The target is a glutaredoxin family protein from cyanobacteria. Its site combines a proline-rich loop, several basic side chains, a tyrosine-bearing loop and the start of a helix.

Target sequence: MKQIIFYTKPGCHLCEGLAEKLAQVTQVEFQLEMRDITTNPQWFTRYQYEIPVLCLLENGQEKELPRFPPRMAVAKLEEKLAGYLA

The starting design is a 94-residue helical minibinder: SAFEELRAILIDFLEEVIDVFEEALEGGEKLSEKERKFLRRLWRLLVKADQAESEREVRRVKRQIRRAFRQLAGSVAENGLEAFALRLFKKKLQ

In silico complex, binder last:
Amino acid sequence: MKQIIFYTKPGCHLCEGLAEKLAQVTQVEFQLEMRDITTNPQWFTRYQYEIPVLCLLENGQEKELPRFPPRMAVAKLEEKLAGYLA
Amino acid sequence: SAFEELRAILIDFLEEVIDVFEEALEGGEKLSEKERKFLRRLWRLLVKADQAESEREVRRVKRQIRRAFRQLAGSVAENGLEAFALRLFKKKLQ
């Protein structure tokens, strides 16, 4: 099963919207690890102006996925996610 | 409040422009280096607008958006993604 890391922060509305869409995904199997960037200085420095960020975790290495436009419908997001995780 | 309304306007505008660029990429278009840098700048501005909690912060984001589009205007072809973005900017934020 593929592992996805979700870098987020309390009060990030873009992050909340993406999380809500990801919760509706049913056709692609993955595990989601939420990482609050305010709890780790390296994450905060790297991602504070970039969140939300999704990374595919494989063999201990993180690969950032392409961004999902905020207006993207769940069906389209699911299609792209299936492609990224293939 | 007035600043929350302005923030929503900026977010809506940025999302619309980003969506057009991202849909073009989905359709197989290749973005120039300039266009890629511009798109990345728009994403950072969207994140800043989303997190803005005061009138001062919202107006700062608006100024940064205006600066980004002024810099874009100097070399834009009549047709294309950049020209569309400039027309939308004039319509929505002038």
């Amino acid at each position: 099963m593929k592992q996805i890391i979700f870098y987020t922060k309390p009060g990030c509305h873009l992050c909340e919207g993406l999380a809500e869409k990801l919760a509706q995904v049913t056709q692609v199997e993955f595990q989601l690890e939420m990482r609050d960037i305010t709890t780790n200085p390296q994450w905060f420095t790297r991602y504070q102006y970039e969140i939300p960020v999704l990374c595919l975790l494989e063999n201990g290495q993180e690969k950032e996925l392409p961004r999902f436009p905020p207006r993207m419908a769940v069906a389209k997001l699911e299609e792209k996610l299936a492609g990224y995780l293939a | 409040s007035a600043f929350e309304e302005l923030r929503a306007i900026l977010i809506d505008f940025l999302e619309e422009v980003i969506d057009v660029f991202e849909e073009a990429l989905e359709g197989g278009e290749k973005l120039s280096e300039k266009e890629r840098k511009f798109l990345r700048r728009l994403w950072r501005l969207l994140v800043k607008a989303d997190q803005a909690e005061s009138e001062r912060e919202v107006r700062r984001v608006k100024r940064q958006i205006r600066r980004a589009f002024r810099q874009l205007a100097g070399s834009v072809a009549e047709n294309g993604l950049e020209a569309f973005a400039l027309r939308l900017f004039k319509k929505k934020l002038q």

Nothing here is measured; all structures and binding effects are computed.

On the binder's first helix, Asp12 and Glu15 pair with target Arg71, and Glu26 with target Lys76 and Lys80. On its second helix, Trp43 lies against target Arg67 through Pro70, Arg44, Val47 and Lys48 surround target Tyr49, and Asp50 hydrogen-bonds to the backbone of target His13 and Leu14. Each round mutates the working design, meaning the best binder so far.

Round 1 combines V47I, K48R, D50Q and Q51G. Put simply, the binder is predicted to stick much less tightly. No reliable bound arrangement emerges, so there are no new contacts to inspect. Removing the charge that binder Asp50 presents to the target backbone is one suspect among four changes.

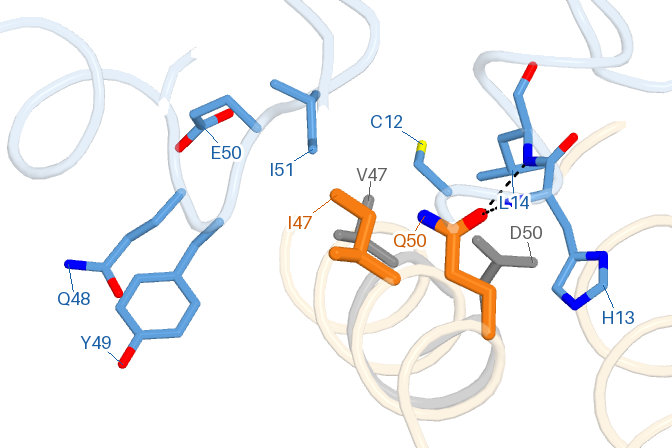
D50Q and V47I, with old side chains gray, new ones orange and target residues, including His13, Leu14 and Tyr49, blue. The close-ups each come from a single predicted structure, whose polar contacts are dashed; the text counts only contacts that most of the models share.

Round 2 tries E16Y and D50E. Computationally, this binder compares very unfavorably with the working design. Binder position 16 only grazes target Arg71 either way. The new Glu50 keeps the backbone hydrogen bonds but stops packing against target His13, suggesting that an extra methylene fits poorly even with the charge preserved.

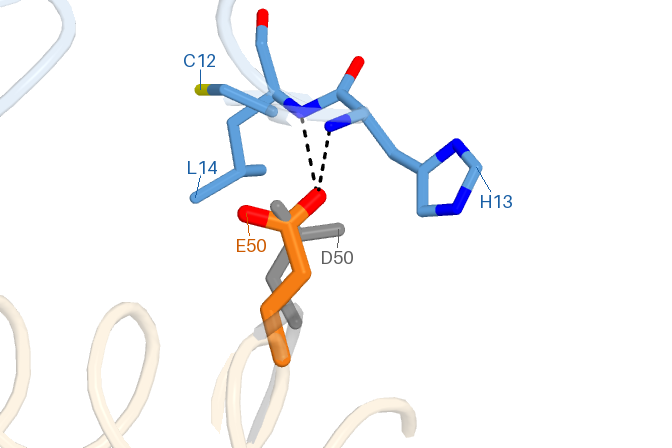
D50E beside target Cys12, His13 and Leu14.

Round 3 brings E26D and R70S. With both included, the binder is expected to outbind the working design, and they carry forward. The shorter Asp26 keeps both salt bridges to target Lys76 and Lys80, while binder position 70 has no lasting contact before or after. The contacts don't explain the gain.

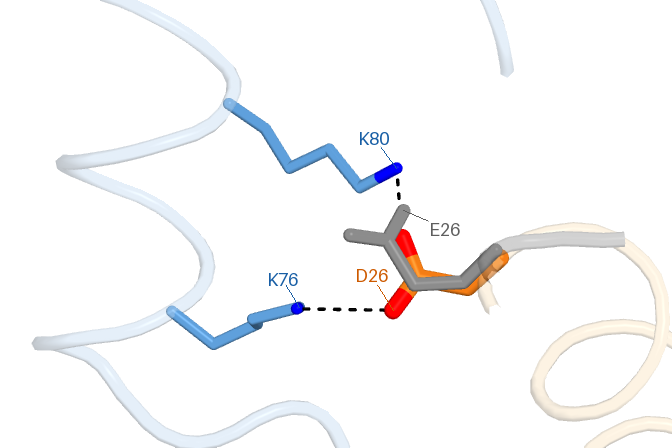
E26D with target Lys76 and Lys80.

Introduced in round 4, E16D, D19A and G80P leave predicted affinity about the same, so none is kept. Binder Asp16 gains a salt bridge to target Arg71, Ala19 gives up glancing contacts with target Pro69 and Arg71, and binder position 80 stays off the interface. The extra ion pair brings no evident net benefit here.

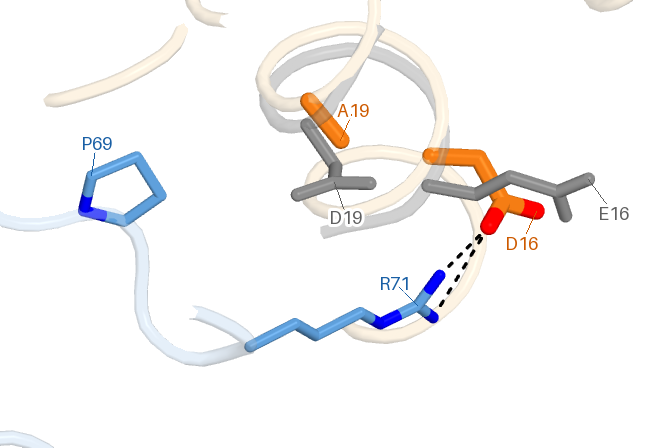
E16D and D19A near target Pro69 and Arg71.

In round 5, the predicted effect of E22D, V47I and Q51R is much weaker binding. Binder position 22 still touches target Pro69, but Ile47 trades target Tyr49 and Ile51 for Glu50. Binder Gln51 hydrogen-bonds to target Lys9 in the working design, whereas its arginine replacement rests on target Tyr49. Binder Arg44 also loses its salt bridge to target Glu50. The larger side chains may be crowding this patch.

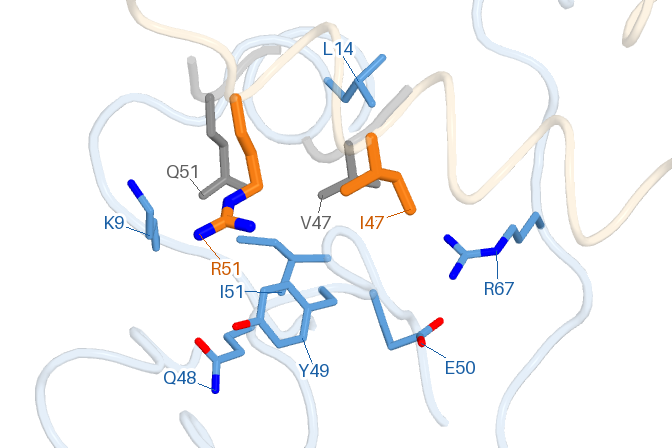
V47I and Q51R among target Lys9, Tyr49, Glu50 and Ile51.

Let's talk about round 6: D19W, W43D and L46T. They badly hurt modelled binding, leaving no trustworthy pose. Binder Trp43 normally covers the target's proline-rich loop and Leu46 meets target Leu14, so small polar replacements plausibly remove much of the hydrophobic contact.

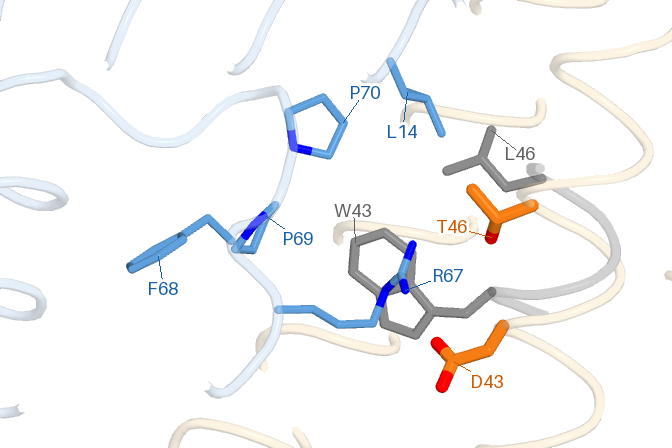
W43D and L46T with target Leu14 and Arg67 through Pro70.

Round 7 makes D19E, D26W, W43D and Q51D. In short, the predicted grip is far looser, and the binder cannot be placed with confidence. Besides losing Trp43 again, it gives up the acid facing target Lys76 and Lys80 and the glutamine reaching target Lys9. Any of these could contribute.

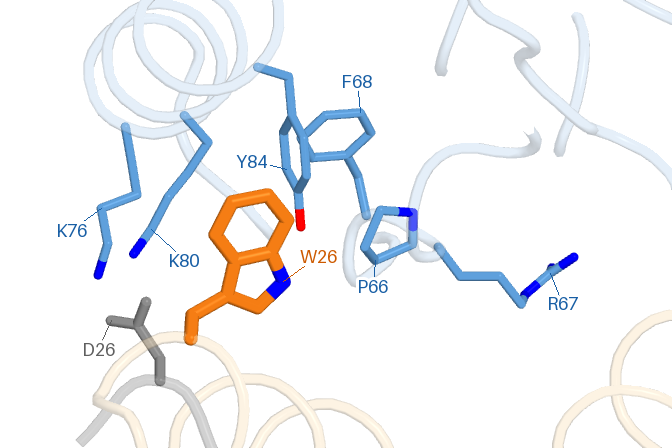
D26W near target Phe68, Lys76, Lys80 and Tyr84.

Carrying E22S, E35Q and K48M, the round 8 binder compares favorably in the calculations and becomes the working design. Its Ser22 keeps contact with target Pro69, and its Gln35 is off the interface. Met48 lies on target Tyr49 as the lysine did, perhaps suiting the ring better because it is uncharged. Binder Trp43 leaves target Pro69 and gains packing and a backbone hydrogen bond at target Glu50, while binder Leu46 reaches target Pro70. No single mutation can claim the credit.

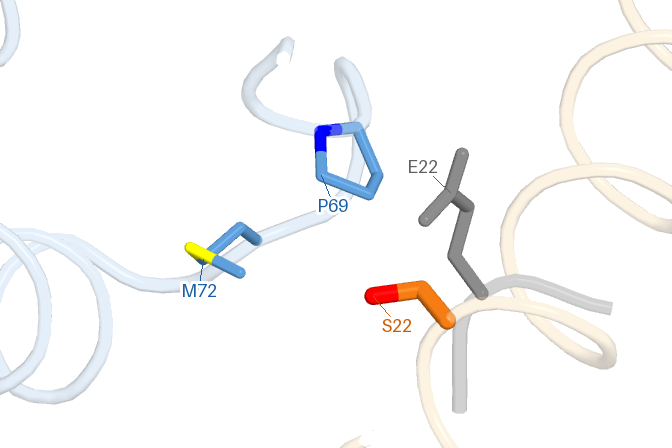
E22S beside target Pro69 and Met72.

With E15A, E16D, F21M and L86M included in round 9, the binder is expected to track the working design closely, and they are set aside. Ala15 still touches target Arg71 but cannot form a salt bridge, while Asp16 gains one, so one binder acid may stand in for another. Neither methionine makes steady target contact.

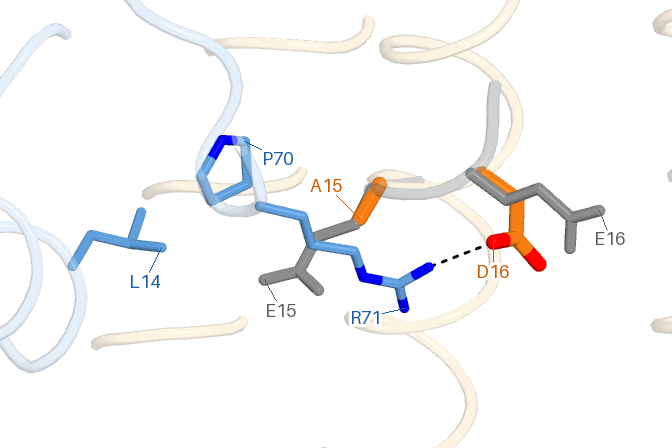
E15A and E16D near target Pro70 and Arg71.

Round 10 introduces S22D, V61I, S70R and L88I, and computed affinity is essentially conserved, so the working design stays. Binder Asp22 keeps target Pro69 and adds a salt bridge to target Lys76; the other three lack stable contacts. Restoring binder Arg70 without evident cost hints that E26D mattered more in round 3.

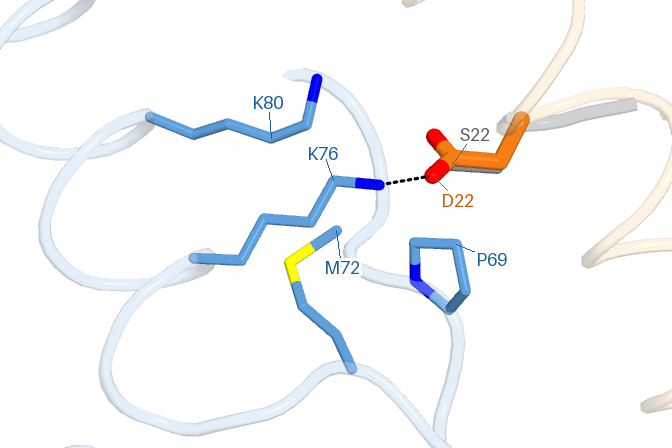
S22D with target Pro69, Lys76 and Lys80.

For round 11, the expected effect of F13L, E16D, V76G and L86M is stronger binding, and all four carry forward. Only Asp16 engages the target, turning a glancing contact with Arg71 into a salt bridge. Binder Asp19 now pairs with that arginine too, and a backbone hydrogen bond to it passes from binder Asp12 to Glu15. Since E16D also appears in two neutral rounds, the noncontacting mutations may help by adjusting how the helix sits.

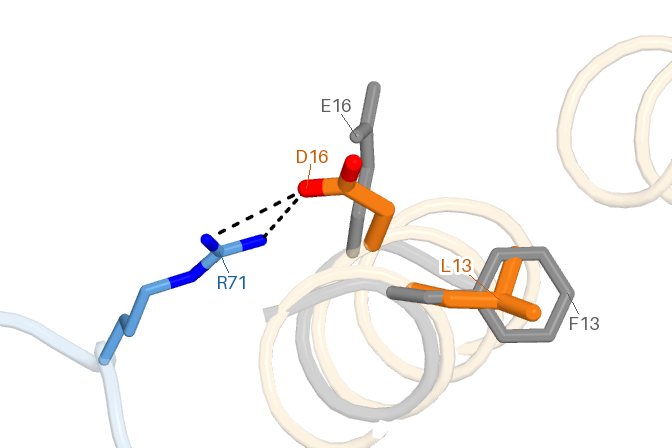
E16D and F13L with target Arg71.

Consider R7H, D19L and V47Y in round 12. They hurt predicted binding severely. Binder position 7 loses a faint contact with target His13, and Leu19 replaces a salt bridge to target Arg71 with simple packing. Binder Tyr47 keeps target Tyr49 and hydrogen-bonds to the backbone of target Gln48, but loses target Glu50 and Ile51. As with isoleucine, the spot may be too tight for more than valine.

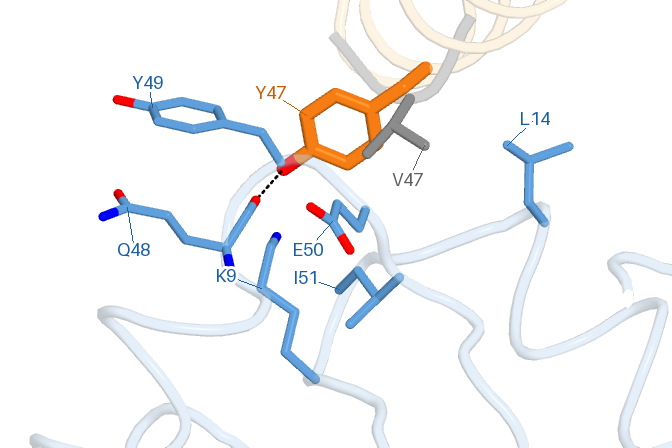
V47Y beside target Gln48, Tyr49, Glu50 and Ile51.

Round 13 pairs D19Y with D50H. Simply put, the modelled binder holds on much less tightly. Tyr19 leans on target Arg71 without the charge pairing. His50 still touches target Leu14 but loses all of the aspartate's hydrogen bonds to target His13 and Leu14. Backbone NH groups at the start of a helix generally welcome a carboxylate, which histidine probably cannot imitate here.

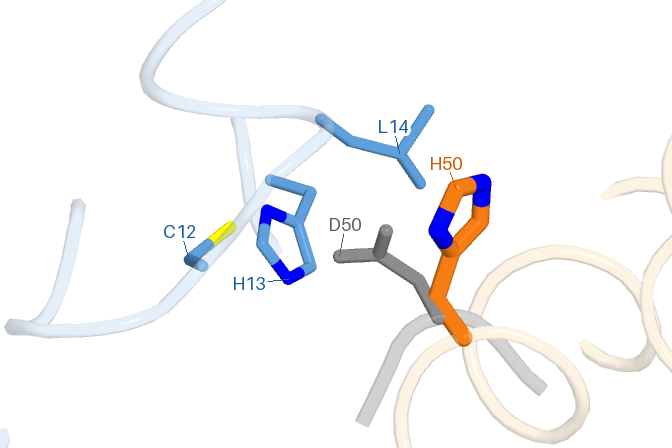
D50H against target Cys12, His13 and Leu14.

Round 14 tests D16F, W43T and D50P. Computationally, this binder falls far behind the working design and has no dependable pose. The mutations remove an acid facing target Arg71, the large ring between target Glu50 and Pro70, and the carboxylate at target His13. Proline may also distort the binder's second helix.

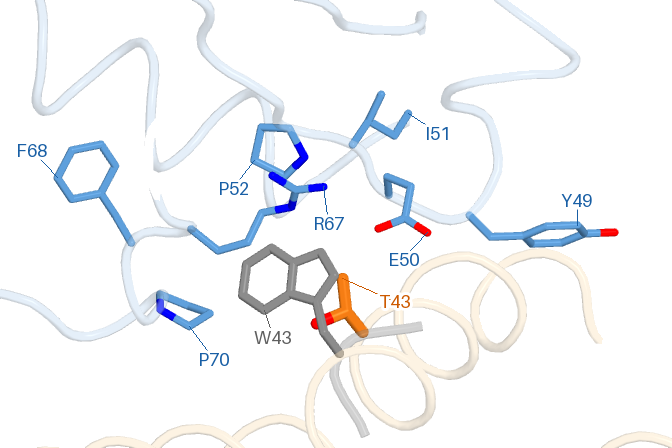
W43T laid onto the earlier design's pose, near target Glu50, Arg67 and Pro70.

With D16E, D19A and K91R in place, the round 15 binder is predicted to stay level with the working design and is not adopted. Binder positions 16 and 19 both lose their salt bridges to target Arg71, and binder position 91 remains uninvolved. The binder's Asp12 and Glu15 apparently suffice for that arginine.

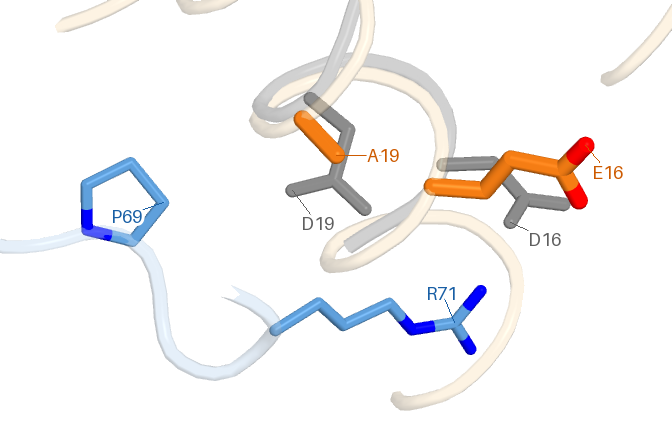
D19A and D16E near target Pro69 and Arg71.

Introduced in round 16, S22D and L39A give about the same computed affinity, so neither is kept. Binder Asp22 packs more fully on target Pro69 and again pairs with target Lys76, while binder position 39 has no steady contact. That lysine already has binder Asp26 as a partner, so another may add little.

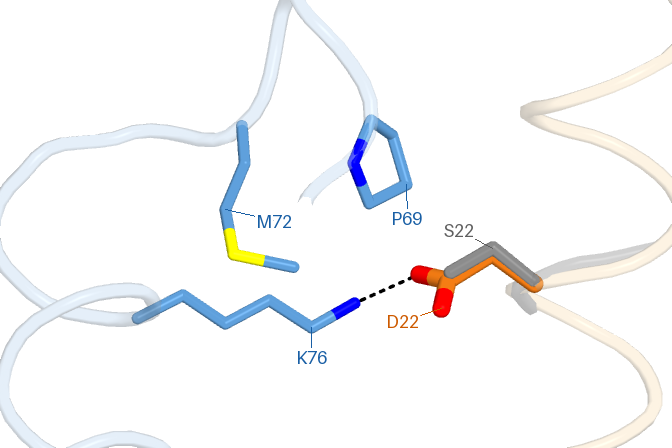
S22D beside target Pro69, Met72 and Lys76.

In round 17, the predicted effect of D19A, R44Y and L46I is far weaker binding. Ala19 loses target Arg71, though round 15 tolerates that. Tyr44 keeps target Tyr49 but forfeits the salt bridge to target Glu50, and Ile46 keeps target Leu14 but loses target Pro70. Binder Trp43 also drops its hydrogen bond, so the two second-helix mutations are the likelier causes.

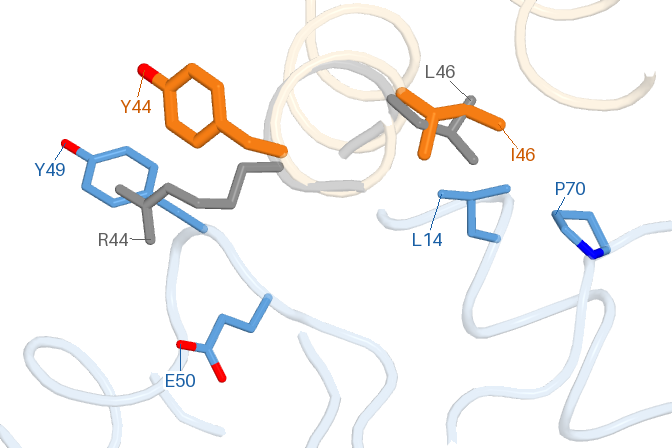
L46I and R44Y with target Leu14, Tyr49, Glu50 and Pro70.

The best design overall comes from round 11 and is predicted to bind far better than the start, with a confidently modelled interface. It carries F13L, E16D, E22S, E26D, E35Q, K48M, R70S, V76G and L86M.

Final sequence: SAFEELRAILIDLLEDVIDVFSEALDGGEKLSEKQRKFLRRLWRLLVMADQAESEREVRRVKRQIRRAFSQLAGSGAENGLEAFAMRLFKKKLQ

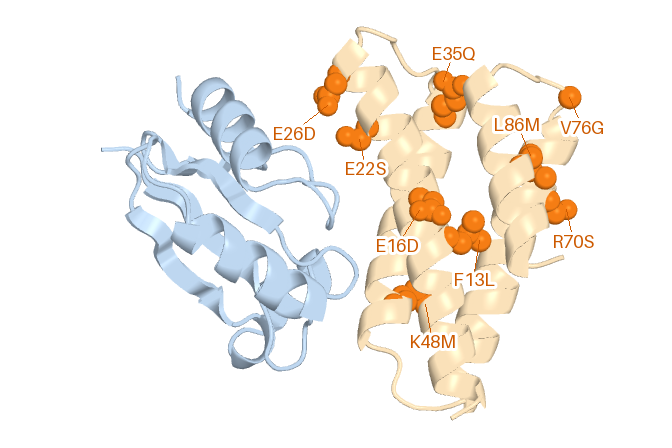
The final complex, with the target pale blue, the binder pale orange and side chains that differ from the start as orange spheres.

So what does this target want? Bearing in mind that every round changes several residues, the predictions favor a closely fitted second helix on the binder. That means a short acid, Asp50, against the backbone of target His13 and Leu14, and a large aromatic, Trp43, between the target's two loops. Binder Leu46 spans target Leu14 and Pro70. Around target Tyr49, the favored binder residues are a compact Val47, a nonpolar Met48 and a positive Arg44 that also pairs with target Glu50, with binder Gln51 reaching target Lys9.

On the first helix, the predictions favor acids, with more freedom in their placement: Asp26 for target Lys76 and Lys80, and some combination of binder positions 12, 15, 16 and 19 for target Arg71. Piling on more salt bridges shows little predicted benefit. The changes to avoid are those that accompany large predicted losses, chiefly replacing binder Asp50 (even with glutamate), shrinking Trp43, enlarging Val47, putting a beta-branched residue at position 46, or giving up Arg44 or Gln51.